Design review of a minibinder against an archaeal eRF1 domain-containing protein

The target was an eRF1 domain-containing protein from a Hadesarchaea archaeon, possibly a single domain of it.

Target sequence: MEELVAGRGLATYGEREIRHSLELGAVELLLISEGIRKNRVTAKCQACGHELRETIEDVEKFKKQLPARECPSCGETRLSLVESKDVVQELLELADQFGAGAEFISTETEEGKQLLLAFKGLAALLRFRPAA

Starting binder sequence: NSQEIFIELQLAFLIEAVLLLKNPRGPSPRARRVGARASGKARRVFERSRRALRRIRRRYRGRRNSRAFRREVRAVFREFFRAMLEIRQ

Backbone model:
Amino acid sequence: MEELVAGRGLATYGEREIRHSLELGAVELLLISEGIRKNRVTAKCQACGHELRETIEDVEKFKKQLPARECPSCGETRLSLVESKDVVQELLELADQFGAGAEFISTETEEGKQLLLAFKGLAALLRFRPAA
Amino acid sequence: NSQEIFIELQLAFLIEAVLLLKNPRGPSPRARRVGARASGKARRVFERSRRALRRIRRRYRGRRNSRAFRREVRAVFREFFRAMLEIRQ
């Protein structure tokens, strides 16, 4: 038996699902671990124009490794960084734009440790569950 | 997939505990929806742990910003995650 009170949870996790839910106005509260570091970077091959997009923790390490990295399309080592975005900042901007609250949770607490370890530092309380 | 069901229960309990700790003097946290596919031992552990949180909240009426209140809430939280791990194994 499926009950409205005991039905599917009004919570989600994962960057993609959270972003989708934020854009639909479904997020009541975004939970963010103070220990999360996520950066979306775009590099472009100066030889062939191929764009490489990755999500990483350390932008400076990525930049230092980039000169030796071969372009997956043409094999040249001419990739250069063209964009870097802080994923947490992007989610906070979406939360503000779509009326969701946000809370940072310290990694020094048990709940903060579990948010980081079990949910990769991101979770959301939903007002309603979006349709697929 | 049983791992998704365990994760959903863990997430629901995490949120309930966070809300209780962040707003200890507010209304009692209402049960969030939990997927109907949660059954058996995992559901029983979840419901027992939620009842424990409600008892702690009632017991500490007027004192919910105390160190003792927070310690008891976190003890239930820790026991919940331990029990859920044991069920998965």

Nothing here rests on a binding experiment; every structure and outcome was predicted by computation.

The first mutant, N to H at position 23 in a binder loop, outperformed the starting design in silico and was carried forward. N23 had no stable partner, whereas H23 hydrogen-bonded to the target's E103. Binder K22 also gained a hydrogen bond to the backbone of target F104, and binder L14 traded target E111 for Q114. The new bonds probably helped anchor the end of helix 1.

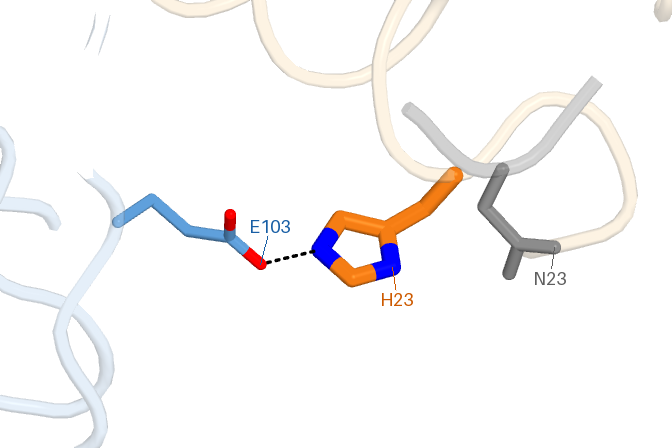
N to H at position 23, with the old side chain in gray, the new one in orange and target E103 in blue. The close-ups each come from a single predicted structure, whose polar contacts are dashed; the discussion ignores those that don't recur across predictions.

Q to K at position 10 in helix 1, with R to I at position 78 in helix 3, was predicted to weaken binding. Position 10 only grazed target F119 either way, but isoleucine gave up R78's packing against target E110. The binder shifted, and its K22 lost the bond to target F104. Removing a positive charge beside a glutamate may have hurt, though neither mutation was tested alone.

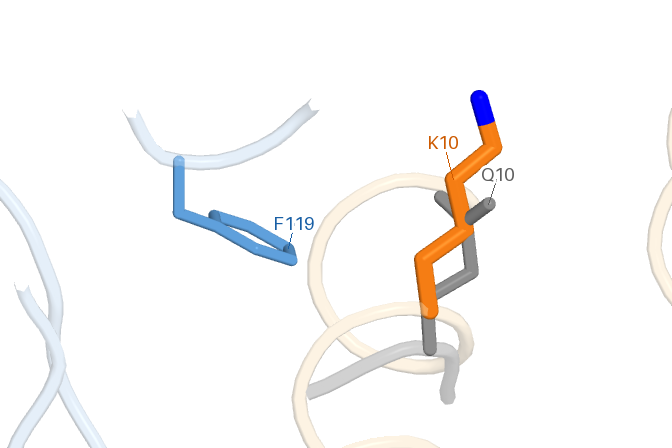
Q to K at position 10, with target F119.

P to E at loop position 29 underperformed the best design so far by a wide margin in silico. P29 had no lasting target contact, yet the mutant could not be placed reliably on the target. Proline restricts the backbone, so it may have held the loop in a useful shape.

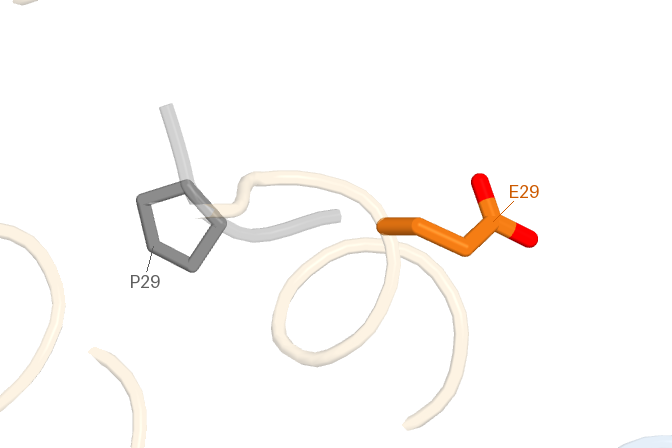
P to E at position 29, overlaid on the earlier design's pose.

A to V at position 12 in helix 1 and R to T at loop position 32 were together predicted to strengthen binding, and both were kept. V12 lightly touched target A11, where alanine had made no regular contact. R32 had only brushed target L4, V5 and L10, while T32 hydrogen-bonded to the backbone of target G9. A short polar side chain may have fitted this target loop better, but the credit could not be divided.

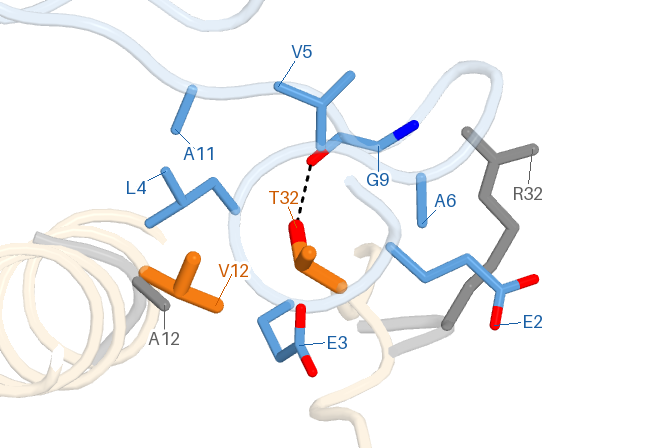
R to T at position 32 and A to V at position 12, with target residues including L4, V5, G9 and A11.

Combining I to K at position 5 in helix 1 with V to R at loop position 34 gave a mutant that underperformed in silico. Position 5 stayed out of the interface, and R34 added only a glancing contact with target G7. The contacts did not explain the loss.

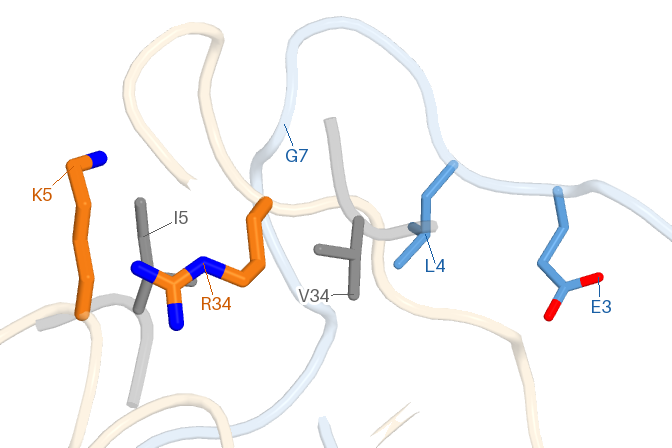
V to R at position 34 and I to K at position 5, with target E3, L4 and G7.

E to L at position 4 in helix 1 left predicted binding about the same and was not kept. Neither side chain engaged the target consistently.

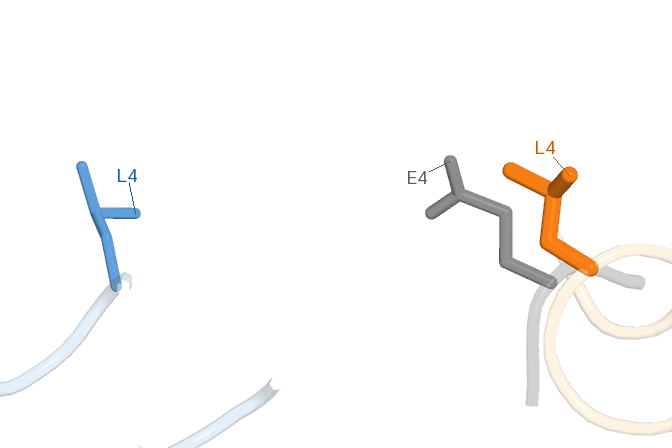
E to L at position 4, with target L4.

K to R at position 22 in helix 1, joined in the loop by P to E at position 29 and T to E at position 32, was predicted to weaken binding severely. K22 and T32 had bonded to the target backbone at F104 and G9, respectively, and the mutant gave no trustworthy complex. Glutamate at 29 was the likeliest cause, having done similar damage alone.

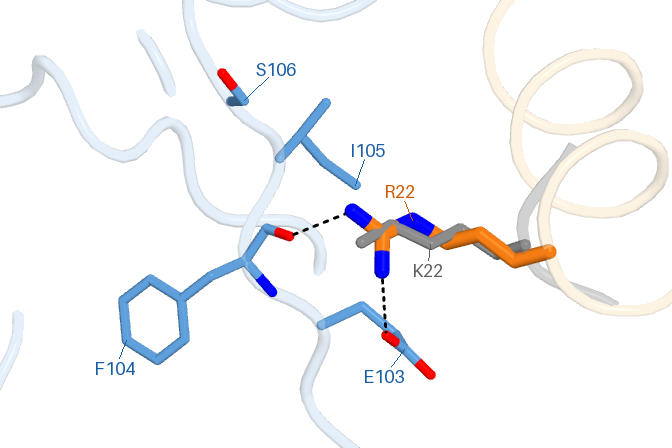
K to R at position 22, with target E103, F104, I105 and S106.

The next mutant carried E to Q at position 8 and V to I at position 18, both in helix 1, and F to L at position 77 in helix 3. It outperformed the best design so far in silico and replaced it. Unlike the unengaged E8, Q8 lay against target R8 and hydrogen-bonded to the backbone of target A11. I18 kept valine's contacts with target L31, I105 and E111, perhaps filling the space better, while L77 kept target E110 and E111 but lost Q114. An amide can donate a hydrogen bond where a carboxylate cannot, which may have helped, though no mutation was isolated.

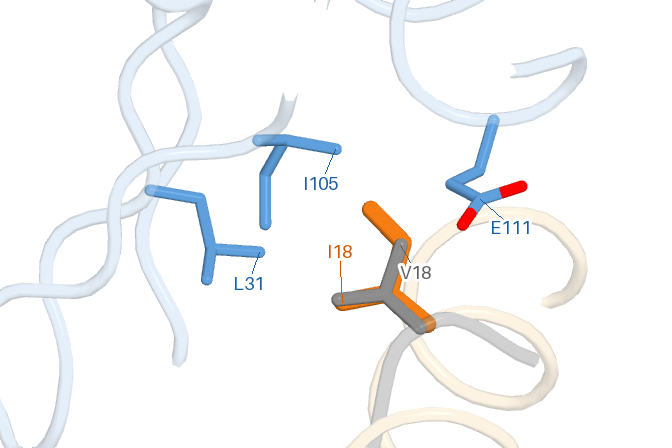
V to I at position 18, with target L31, I105 and E111.

K to R at position 22, paired with R to A at loop position 33, made no clear difference in silico. R22 retained the backbone bond to target F104, packed against target E103 and I105, and formed a salt bridge with E103. Alanine dropped R33's faint contact with target A6, the binder shifted, and its A31 stopped packing against target L10. Gains and losses may have cancelled.

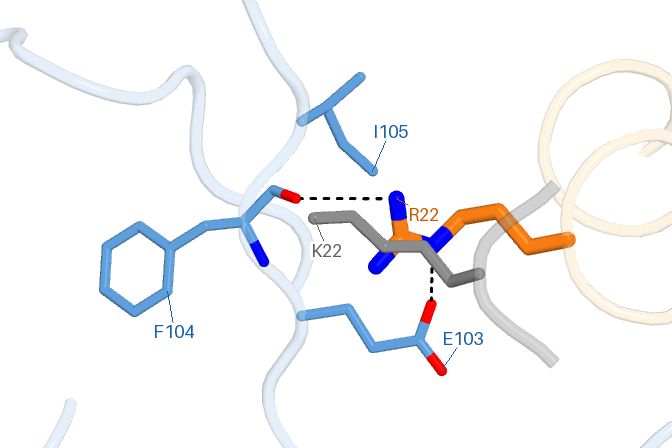
K to R at position 22, with target E103, F104 and I105.

When K to R at position 22 came with two loop mutations, P to D at position 27 and V to A at position 34, predicted binding again held level. R22 made the same added contacts, position 27 remained unengaged, and A34 lost a slight touch on target G7. This proline appeared more replaceable than binder P29.

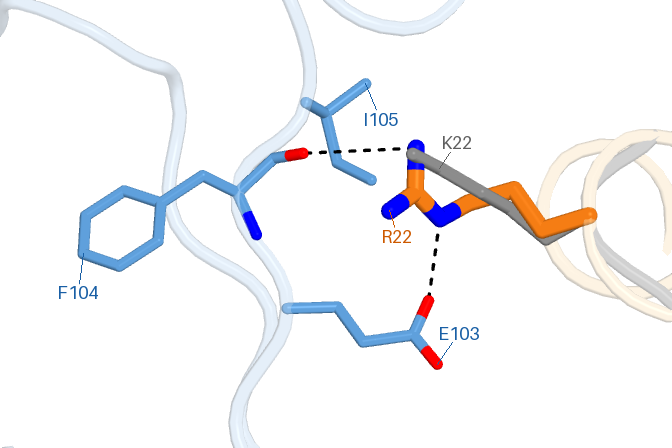
K to R at position 22, beside target E103, F104 and I105.

On its own, R to A at position 33 roughly matched the best design so far in silico. The light contact with target A6 disappeared, the pose moved, and binder A31 lost its packing with target L10, suggesting that neither contact mattered much.

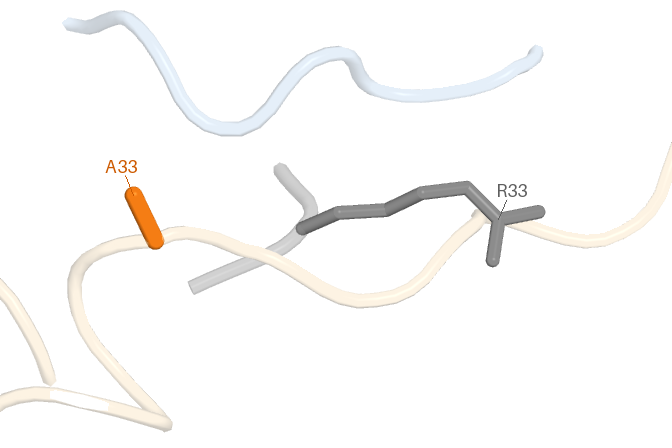
R to A at position 33, with the old binder overlaid on the new pose.

K to R at position 22 alone was predicted neither to strengthen nor to weaken binding. Arginine again added the salt bridge to target E103 and packing against E103 and I105, while the pose shifted and binder A31 ceased packing against target L10. The bond to the target's F104 backbone, which lysine also made, may have been all this site needed.

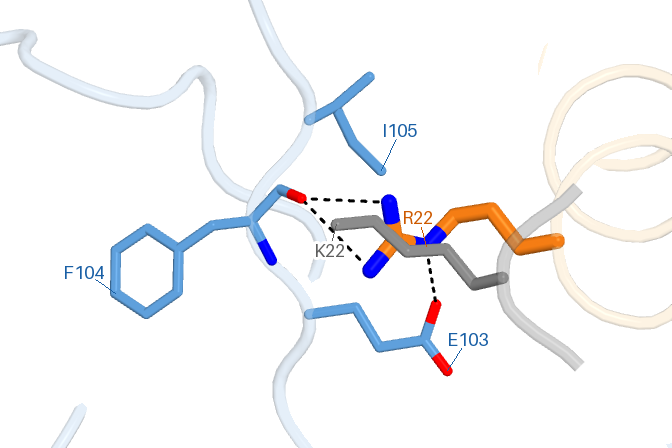
K to R at position 22, near target E103, F104 and I105.

A mutant with I to L at position 7 in helix 1, A to Q at loop position 31 and R to K at position 78 performed about as well as the best design so far in silico. L7 only skimmed target Y13 and F119, against which I7 had packed. Q31 stayed on target L125 but exchanged the backbone pairing with target L10 for a hydrogen bond to target E28. K78 touched target E110 without the earlier salt bridge, and binder H23 lost its bond to target E103. The new bond may have offset some of these losses.

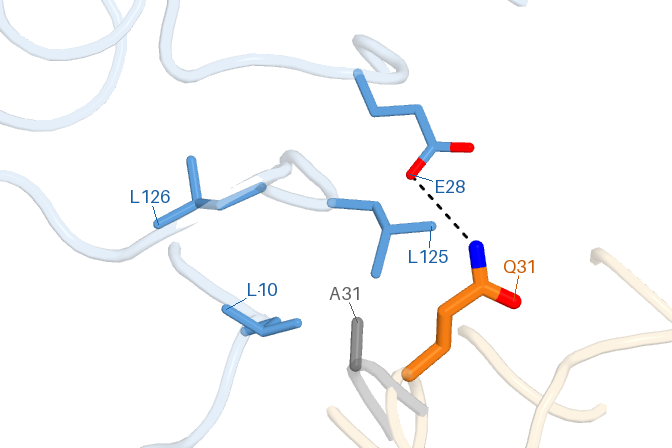
A to Q at position 31, with target L10, E28, L125 and L126.

I to M at position 7 and L to M at position 19, both in helix 1, brought no appreciable change in predicted binding. M7 preserved the packing with target Y13 and F119, M19 settled against target L29, which leucine had only grazed, and binder K22 reached target I105. Both positions seemed to tolerate a flexible hydrophobic side chain.

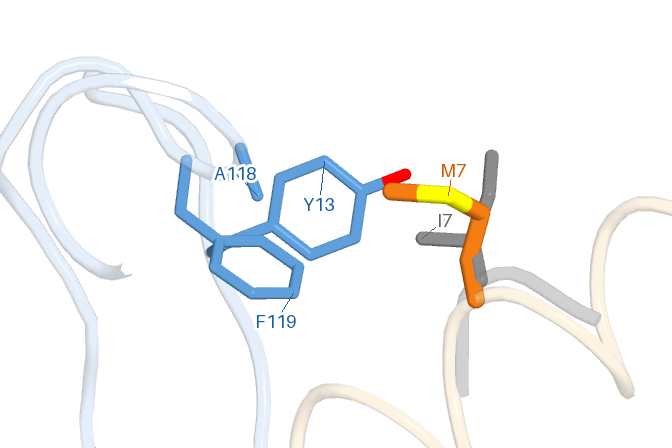
I to M at position 7, with target Y13, A118 and F119.

L to P at position 19, with R to E at loop position 37, heavily underperformed in silico. L19 had lightly touched target L29 and L125, R37 had no regular partner, and no reliable bound arrangement emerged for the mutant. Proline lacks the backbone hydrogen that a helix needs and plausibly disrupted helix 1, although the charge reversal could also have contributed.

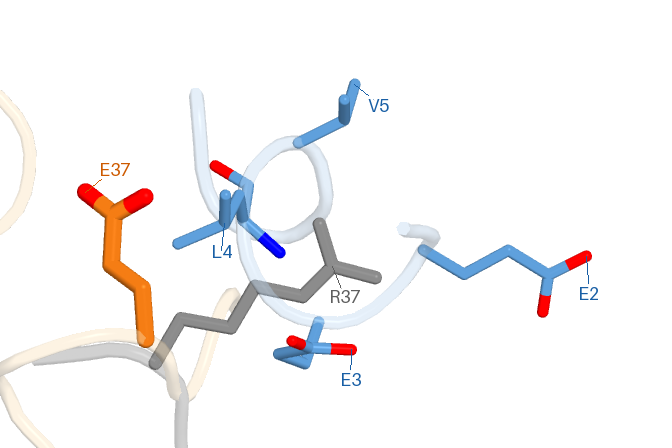
R to E at position 37, with target E2, E3, L4 and V5.

L to Q at position 11 in helix 1, together with A to R at position 31, was predicted to weaken binding greatly. Q11 kept leucine's contacts with target A11, T12, Y13 and F119 and even added a bond to the T12 backbone. R31, however, lost alanine's hold on target L10 and L125. The binder shifted, parting its I18 from target I105 and breaking its K22 bond to target F104. Burying a polar amide in a hydrophobic patch, crowding the loop with arginine, or both could have been responsible.

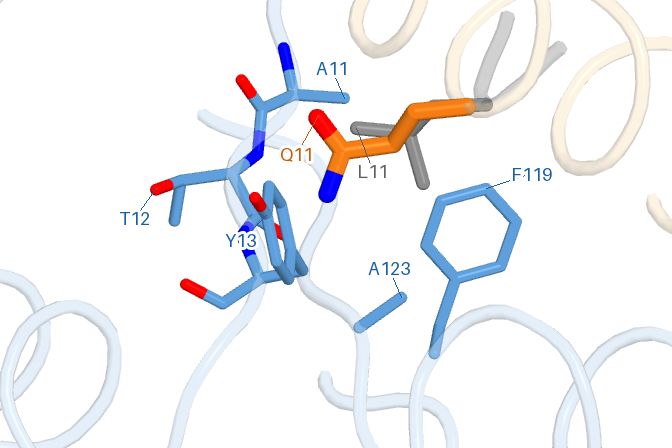
L to Q at position 11, with target A11, T12, Y13, F119 and A123.

With R to T at position 78, the design fared much the same in silico. Threonine still rested against target E110 without the salt bridge, so that charge pair appeared dispensable.

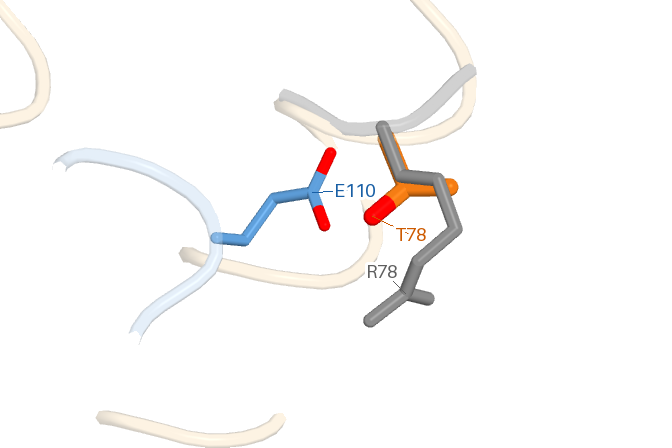
R to T at position 78, with target E110.

E to Q at position 4 and I to V at position 15 in helix 1, plus V to E at loop position 34, had little net effect on predicted binding. Q4 lost the salt bridge that E4 by then made with target R8, while E34 formed one with target R129, perhaps an even trade. V15 kept the contact with target L31. In the shifted pose, binder L19 and T32 packed against target L125 and G9, respectively, and binder A31 no longer packed against target L10.

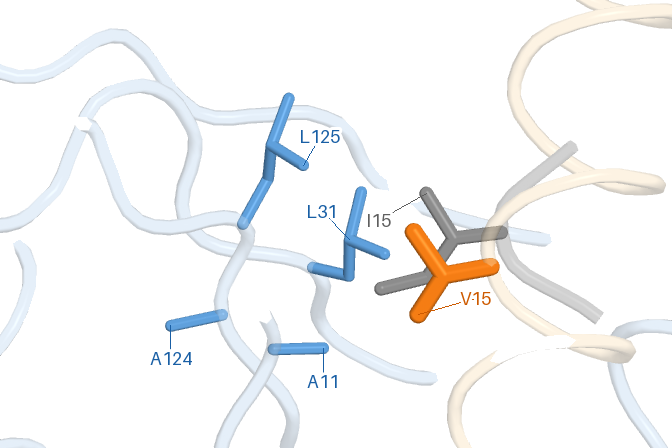
I to V at position 15, with target A11, L31, A124 and L125.

R to E at position 55 in helix 2 was essentially neutral in silico. Neither residue made a stable target contact, which probably explained why reversing the charge was tolerated.

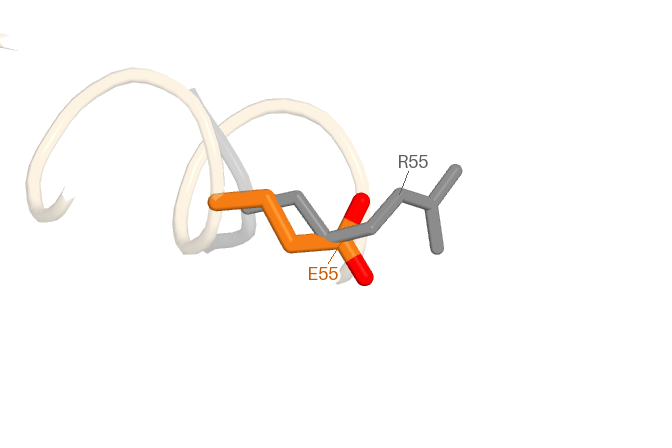
R to E at position 55 of the binder.

The best design overall was the eighth mutant, which far outperformed the starting design in silico and had a confidently predicted interface. It carried E to Q at position 8, A to V at position 12, V to I at position 18, N to H at position 23, R to T at position 32 and F to L at position 77.

Final binder sequence: NSQEIFIQLQLVFLIEAILLLKHPRGPSPRATRVGARASGKARRVFERSRRALRRIRRRYRGRRNSRAFRREVRAVLREFFRAMLEIRQ

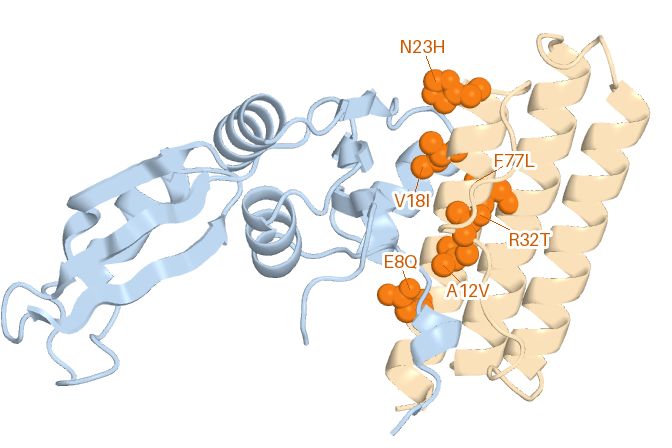
The final complex, with the target in pale blue, the binder in pale orange and side chains that differ from the start as orange spheres.

For this target, the predictions favored a hydrophobic face on helix 1, with binder I7, L11 and L14 around target Y13, L115 and F119, and binder I15 and I18 against target L31 and I105. Around that face they favored hydrogen-bonding side chains: binder Q8 and K22 for the target backbone at A11 and F104, and binder H23 for target E103. In the loop, a small A31 paired with the backbone of target L10, though glutamine was tolerated. On helix 3, binder R74 supplied a positive charge for target E111, L77 and F81 provided packing around target E110 and Q114, and position 78 touched E110 without needing a charge. Extra salt bridges brought no clear predicted gain. The predictions argued against glutamate in place of binder P29 and, less certainly because other mutations came with them, against proline at 19, glutamine at 11 and arginine at 31.